Nanobody mutations against a DUF1843 domain-containing protein

Target, a DUF1843 domain-containing protein: MKNFANAEFSPEVIDLMTIALEAAVATLPEPVHSSHVNALAESILRTAGAGERDILNLQRIALMELQLATRN

Starting nanobody, numbered sequentially along the chain: EVKLVESGGGLVQPGGSLRLSCAASGSTLKMDEMGWYRQTPGKQRDLVADITIDGSTNYGDSVKGRFTISRDNTKNTVYLQMNSLKPEDTAVYYCYGILANVLGYWGQGTQVTVSS

Structure prediction before any mutation:
């Protein structure tokens, strides 16, 4: 049986996470690297797991975490 | 909203063939992995096949050599060609997809019945 990392979330919360991910990816300069998309999705999953449900907050936190992760 | 929509199920005679399709809609992002599980009443879902965005495939032992998975990345769609069907292939076939390596989605399922 395949168990997804998002299996605990309702379909409505999964939809919010997907919307936030797409919005965050849309702000990235081209070319968009798959590793950056994955990092955004991991941040959104973590932040939604902590209880966040506002799409803009999910997006902003994910982008902030990506920027911090890519700085030296 | 991401949705996986399966099609192509139905009733077929033993030895026959069917082709299942599953299209992912509601996102411009490509699925990193797509695939199929199947379930008979009272049993756990069994792996049928999966395929990565790069084209790497994996098959359940009971379907190797008879089933072929493929995908069209431009359509975010996965296909399952099922040949030499047997009564034990009778099940509900569920499509799944993984977005951004972590977000997983299931389709609603499509019935495949192999009976004379």
């Amino acid at each position: 049986m395949k168990n997804f990392a998002n299996a605990e979330f309702s379909p409505e919360v999964i939809d919010l996470m997907t919307i936030a991910l797409e919005a965050a990816v849309a702000t990235l300069p081209e070319p968009v690297h798959s590793s950056h998309v994955n990092a955004l999705a991991e941040s959104i999953l973590r932040t939604a797991g902590a209880g966040e449900r506002d799409i803009l907050n999910l997006q902003r936190i994910a982008l902030m975490e990506l920027q911090l992760a890519t700085r030296n | 909203e991401v949705k996986l929509v399966e099609s192509g199920g139905g009733l077929v005679q033993p030895g026959g063939s069917l082709r299942l399709s599953c299209a992912a809609s509601g996102s411009t992002l490509k699925m990193d992995e797509m695939g199929w599980y199947r379930q008979t009443p009272g049993k756990q879902r069994d792996l049928v096949a999966d395929i990565t965005i790069d084209g790497s495939t994996n098959y359940g032992d009971s379907v190797k050599g008879r089933f072929t998975i493929s995908r069209d990345n431009t359509k975010n769609t996965v296909y399952l060609q099922m040949n030499s069907l047997k009564p034990e292939d009778t099940a509900v076939y569920y499509c799944y997809g993984i977005l951004a390596n972590v977000l997983g989605y299931w389709g609603q399922g499509t019935q495949v019945t192999v009976s004379s």

All structures and binding outcomes here are computed rather than measured.

Round 1 is G104R, in CDR3, where glycine makes a backbone hydrogen bond to target N6. Per the model, it probably impairs recognition. No reliable pose emerges, perhaps because this close backbone approach leaves little room for a side chain. The starting design remains the parent.

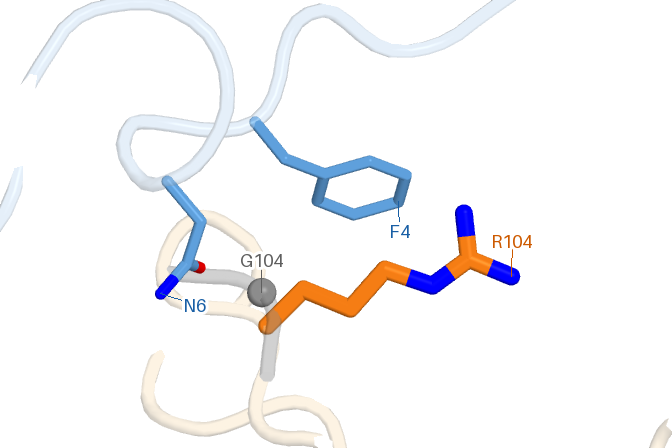
G104R near target F4 and N6, with the old side chain gray, the new one orange and target residues blue. Only one of the repeated predictions is pictured each time, with dashes for its possible hydrogen bonds; the text follows the consensus of the predictions, so the two can differ.

Round 2, A100L, replaces a CDR3 alanine that grazes target L21, V37, N38 and A41. The modelled variant is seemingly a much weaker binder and is dropped. It has no dependable pose; leucine may be too bulky against these helical residues.

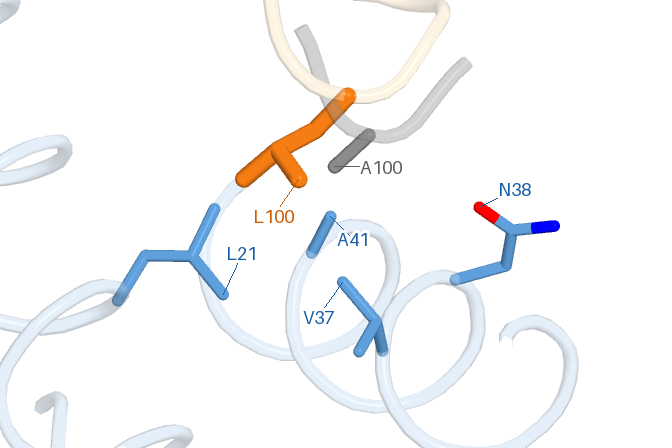
A100L near target L21, V37, N38 and A41.

Round 3 tries I98V, shortening a CDR3 side chain that rests on target K2 and F4. The target is predicted to be engaged about as well as before. Valine keeps only F4, suggesting that the K2 contact is dispensable here. The parent stays.

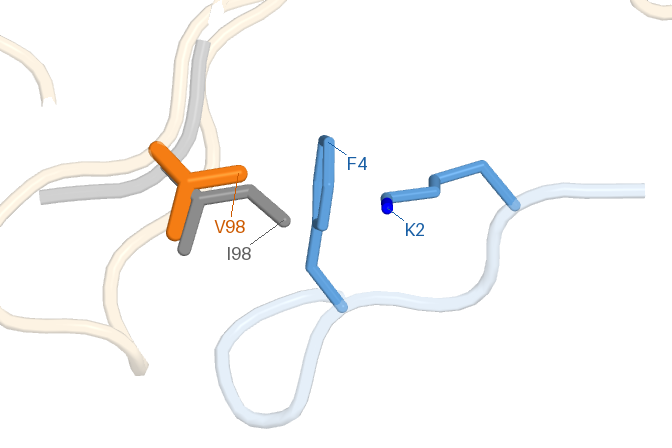
I98V beside target K2 and F4.

Round 4 looks at Y96L, where the CDR3 tyrosine also lies against target K2 and F4. The predicted call is reduced binding, so Y96 stays. Leucine retains only F4, and binder L103 loses target N6. A broad ring probably covers this patch better.

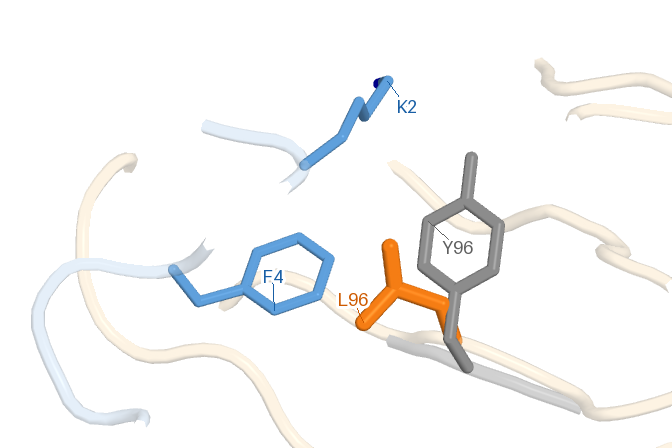
Y96L beside target K2 and F4.

Round 5 is S27N, at a CDR1 serine hydrogen-bonded to target E22. Computed against the parent, the outcome is flat, and S27 is retained. Asparagine only brushes E22, and binder E1 loses its bond to target D15. New bonds to E22 from binder T28 and the L29 backbone may compensate.

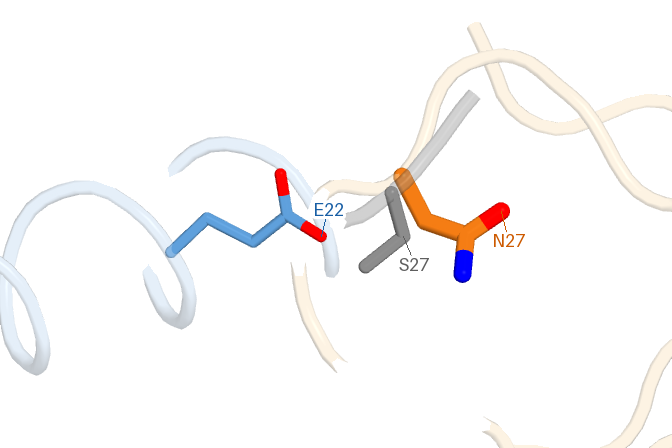
S27N beside target E22.

Round 6, I98W, enlarges the isoleucine resting on target K2 and F4. Per the model, recognition probably suffers, and the parent stands. No trustworthy pose results. Since valine is tolerated, the indole ring is likely too large.

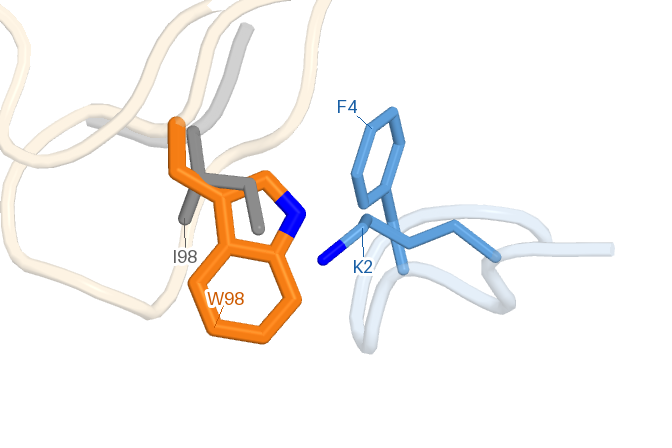
I98W beside target K2 and F4.

Round 7 combines T28V+N101G. In CDR1, T28 bonds to target E22 through its backbone, while N101 in CDR3 skims target N38. The modelled variant is seemingly a stronger binder and becomes the parent. Both contacts persist, binder A100 gains a backbone bond to target N38, and binder V102 meets target E42. Glycine may let CDR3 settle closer, though neither mutation is tested alone.

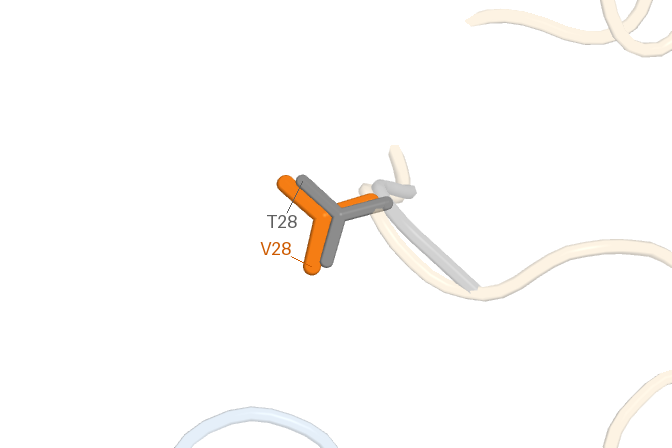
T28V, with no target residue close enough to draw.

Round 8 pairs E33N+L103V. E33 in CDR1 forms a salt bridge with target K2, and L103 in CDR3 leans on target N6. Predicted engagement is far worse than the parent's, with no reliable pose, and both are dropped. Losing the charge pair, shortening the leucine, or both could be responsible.

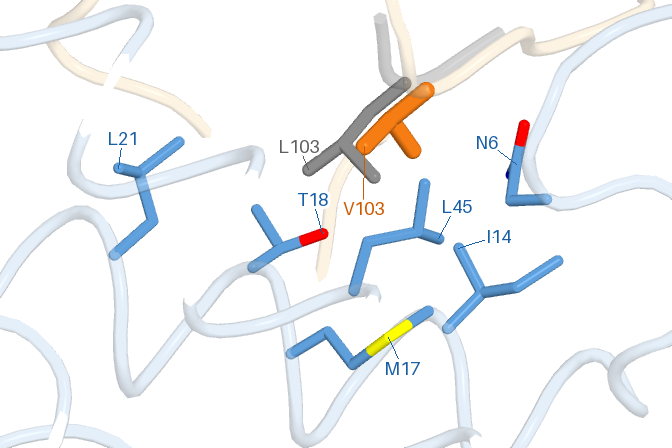
L103V, laid onto the parent's pose, near target N6, M17, L21 and L45.

Round 9 looks at V28I+G101N+G104S. The backbones of V28 and G104 bond to target E22 and N6 respectively, and G101 skims target N38. The predicted call is sharply reduced binding, and the parent stays. There is no dependable pose. Replacing both glycines may constrain CDR3, but the mutations cannot be separated.

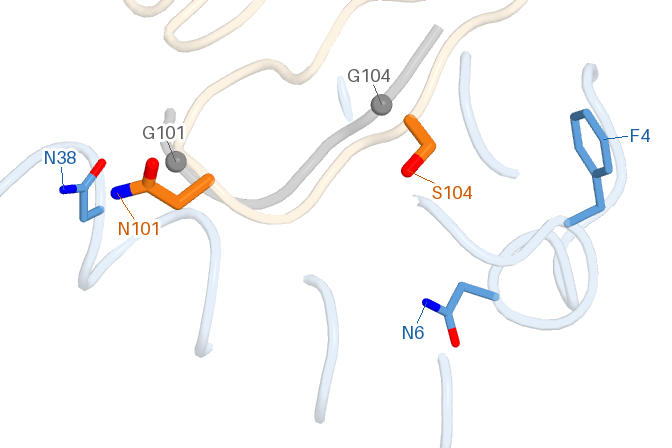
G104S and G101N near target F4, N6 and N38.

Round 10 is L103D, at the leucine leaning on target N6. The computed outcome is strongly negative for binding, so L103 stays. No credible pose appears. Target M17, L21 and L45 are nearby, and burying a carboxylate among such nonpolar groups is probably costly.

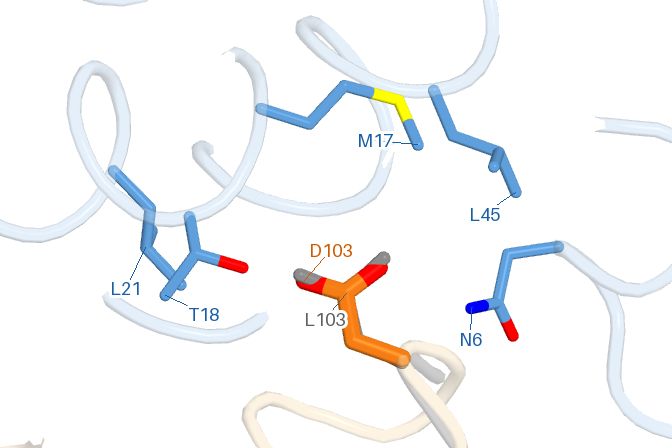
L103D, laid onto the parent's pose, near target N6, M17, L21 and L45.

Round 11 tries L29S+Y105I. L29 in CDR1 covers target L21, E22 and V25; Y105 in CDR3 contacts target I14 and bonds to target T18. Per the model, the pair probably impairs recognition, and it is set aside. Serine merely grazes target V37, isoleucine rests on T18 rather than I14, and the bonds to E22 rearrange. Lost hydrophobic coverage at either site is a plausible cause.

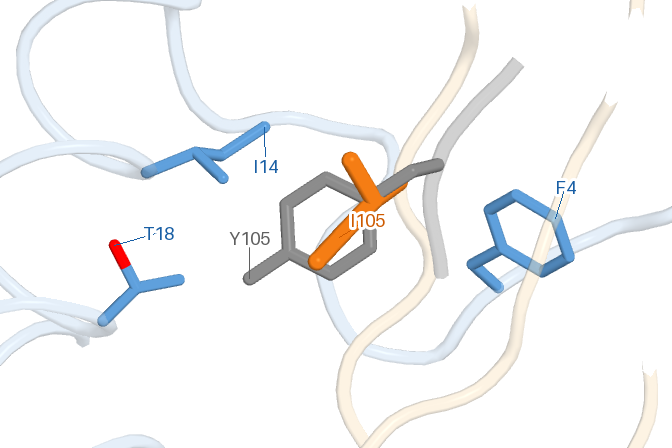
Y105I near target F4, I14 and T18.

Round 12 is V28T+A100G. V28 has its backbone bond to target E22, while A100 touches target V37 and bonds to target N38 through its backbone. The modelled variant seemingly binds more strongly and becomes the parent. Both bonds survive, although the V37 contact goes and binder I98 leaves target K2. A tight space at position 100 would fit this and round 2, but the restored threonine may contribute.

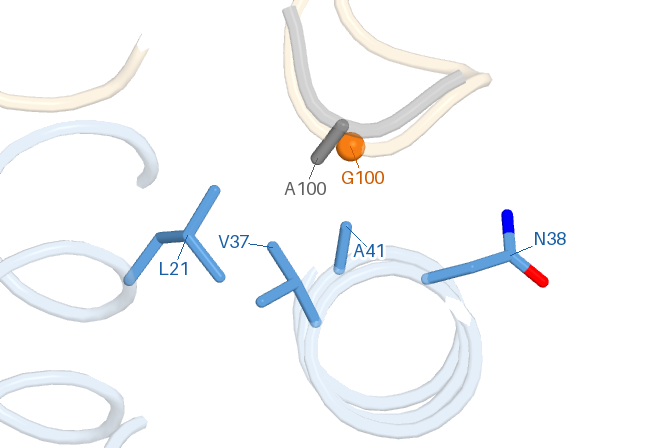
A100G near target L21, V37, N38 and A41.

Round 13, Y105F, removes the hydroxyl from the tyrosine that contacts target I14 and bonds to target T18. The target is predicted to be engaged better, and F105 is carried forward. The ring stays on I14 without the hydrogen bond, which perhaps never repays the cost of stripping water from the hydroxyl.

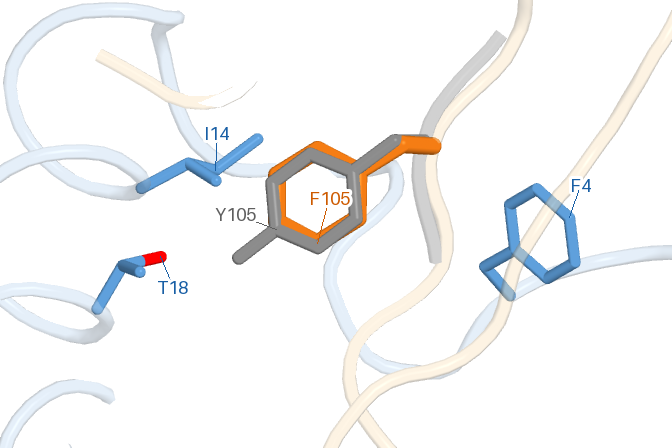
Y105F near target F4, I14 and T18.

Round 14 looks at S27N+Y96E, changing the serine bonded to target E22 and the tyrosine against target K2 and F4. The predicted call is reduced binding, and the parent stands. Both new side chains make only glancing contact, though the binder's L29 backbone gains a bond to E22. S27N alone is neutral in an earlier parent, so losing the ring is the likelier cause.

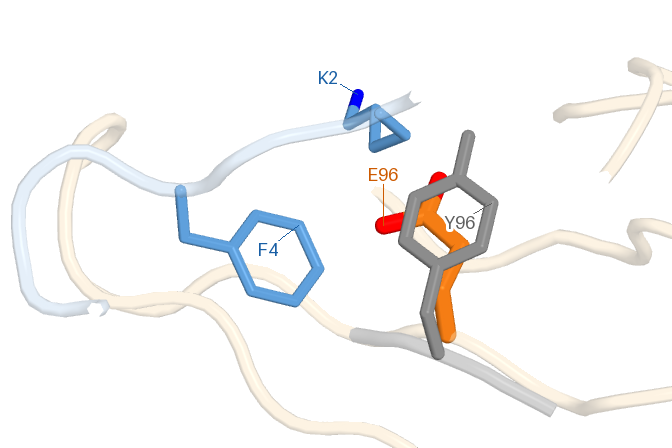
Y96E beside target K2 and F4.

Round 15 combines D32N+G101N+F105Y. D32 in CDR1 has no lasting target contact, G101 skims target N38, and F105 rests on target I14. The computed outcome is strongly negative, and none is kept. Both asparagines engage N38, tyrosine regains the bond to target T18, and binder V102 reaches target L45, but binder G100 loses its backbone bond to N38. That loss may outweigh the additions, and reversing round 13 probably hurts too.

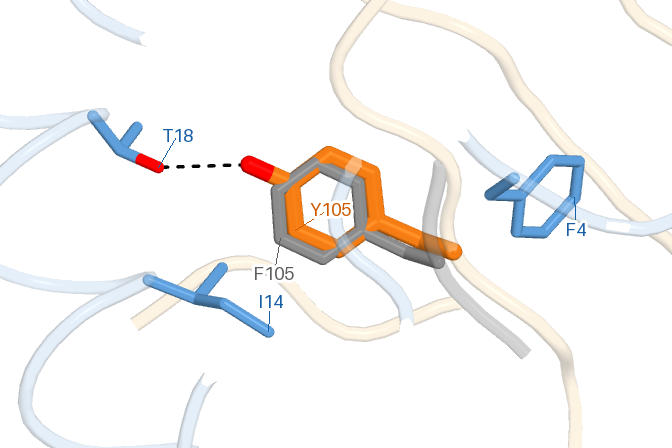
F105Y near target F4, I14 and T18.

Round 16 is K30I+D32S+L103Y. K30 and D32 in CDR1 make no steady target contact, and L103 leans on target N6. Per the model, the set probably enhances recognition, and it becomes the parent. I30 and S32 remain off the target. Y103 lies against target M17, L21, A41 and L45 and hydrogen-bonds to the A41 backbone, while binder L99 gains L21. Filling this nonpolar site is a plausible explanation, though the tyrosine is not tested alone.

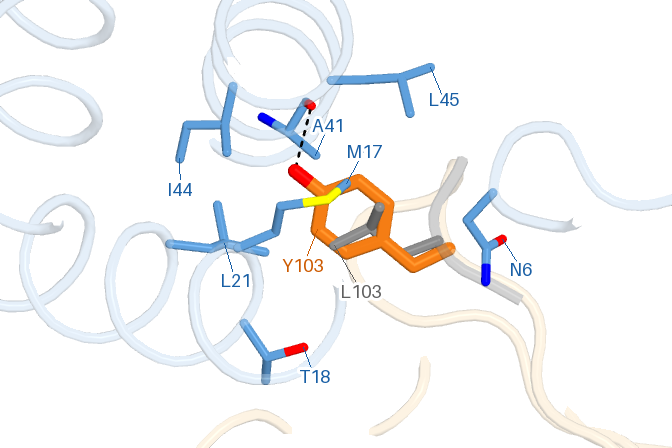
L103Y among target M17, L21, A41 and L45.

Round 17, G104L, replaces the glycine whose backbone bonds to target N6. The modelled variant is seemingly a far weaker binder and is discarded. Leucine keeps that bond and touches target F4, but the pose shifts. Binder V2, T28 and E33 lose their respective contacts with target T18, E22 and K2, suggesting that the added bulk displaces the nanobody.

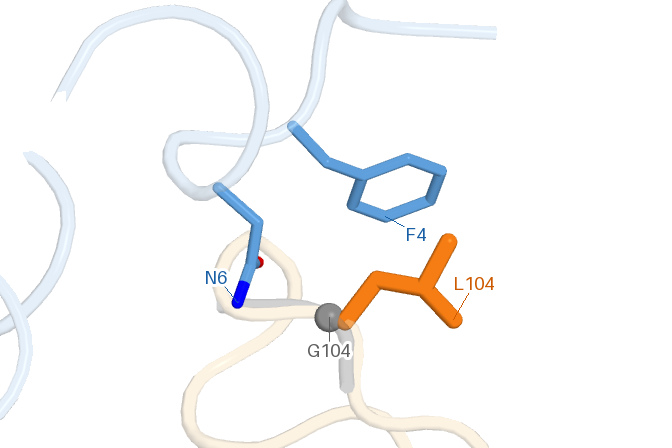
G104L near target F4 and N6.

Round 18 pairs Y103I+G104S. Y103 sits among target M17, L21, A41 and L45, and G104 bonds to target N6. Predicted engagement is far worse, and the parent stays. Isoleucine reaches only M17. Serine adds a bond to N6 and touches target F4, while binder I98 loses F4 and binder V2 loses target T18. An underfilled site at 103 and crowding at 104 may both contribute.

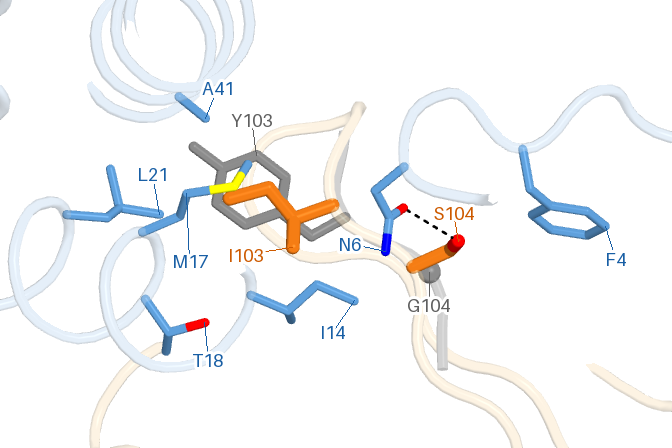
Y103I and G104S near target F4, N6, M17, L21 and A41.

Round 19 looks at S27R, at the serine bonded to target E22. The predicted call is sharply reduced binding, so S27 stays. The nanobody adopts a different pose, with arginine bonding to the backbone of target A7 and lying on target F9 and L45. Despite its complementary charge, arginine may be too long for the place beside E22.

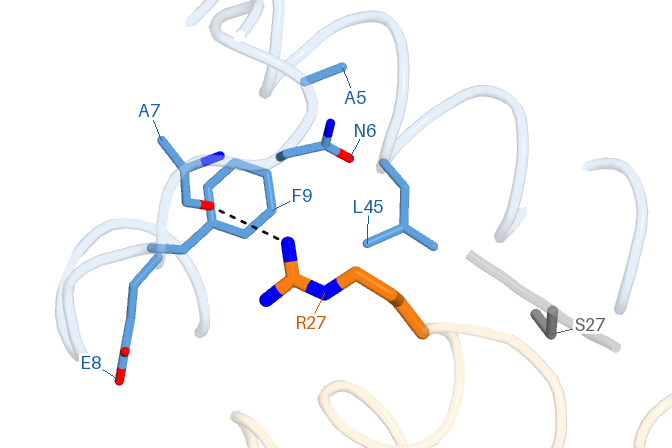
S27R near target A7, F9 and L45, with the parent laid onto the variant's pose.

The best design comes from round 16 and carries K30I+D32S+A100G+N101G+L103Y+Y105F. It is predicted to bind far better than the start, with a confidently modelled interface.

Final sequence: EVKLVESGGGLVQPGGSLRLSCAASGSTLIMSEMGWYRQTPGKQRDLVADITIDGSTNYGDSVKGRFTISRDNTKNTVYLQMNSLKPEDTAVYYCYGILGGVYGFWGQGTQVTVSS

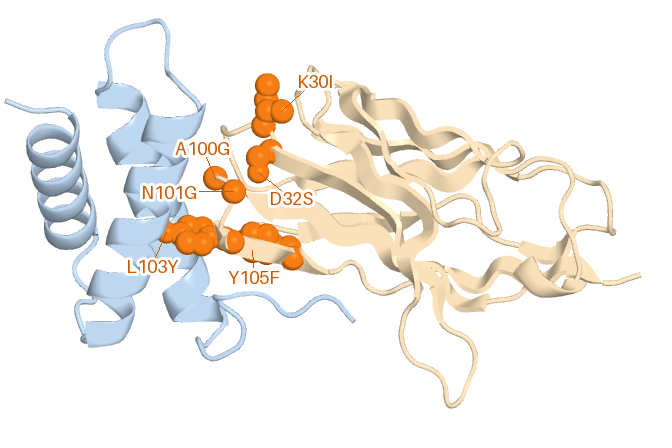
The final complex, with the target pale blue, the binder pale orange and side chains that differ from the start as orange spheres.

Against this target, the predictions favor a CDR3 that combines aromatic packing with close backbone approaches. Binder Y103 fills the site formed by target M17, L21, A41 and L45, flanked by L99 and V102, and phenylalanine is preferred to tyrosine at 105, against target I14. Glycine suits 104, where the backbone bonds to target N6. The favored designs also have glycines at 100 and 101, beside target N38, although each arrives with another mutation.

At target K2 and F4, the models favor a ring at binder 96 and a modest aliphatic side chain at 98, alongside framework Y37 and W106 and the E33 salt bridge. Target E22 is met by a small polar residue at binder 27 and the backbone of 28, with L29 covering the neighboring helix surface. The predictions argue against any side chain at 104, bulk at 98 or 100, aspartate at 103 and arginine at 27.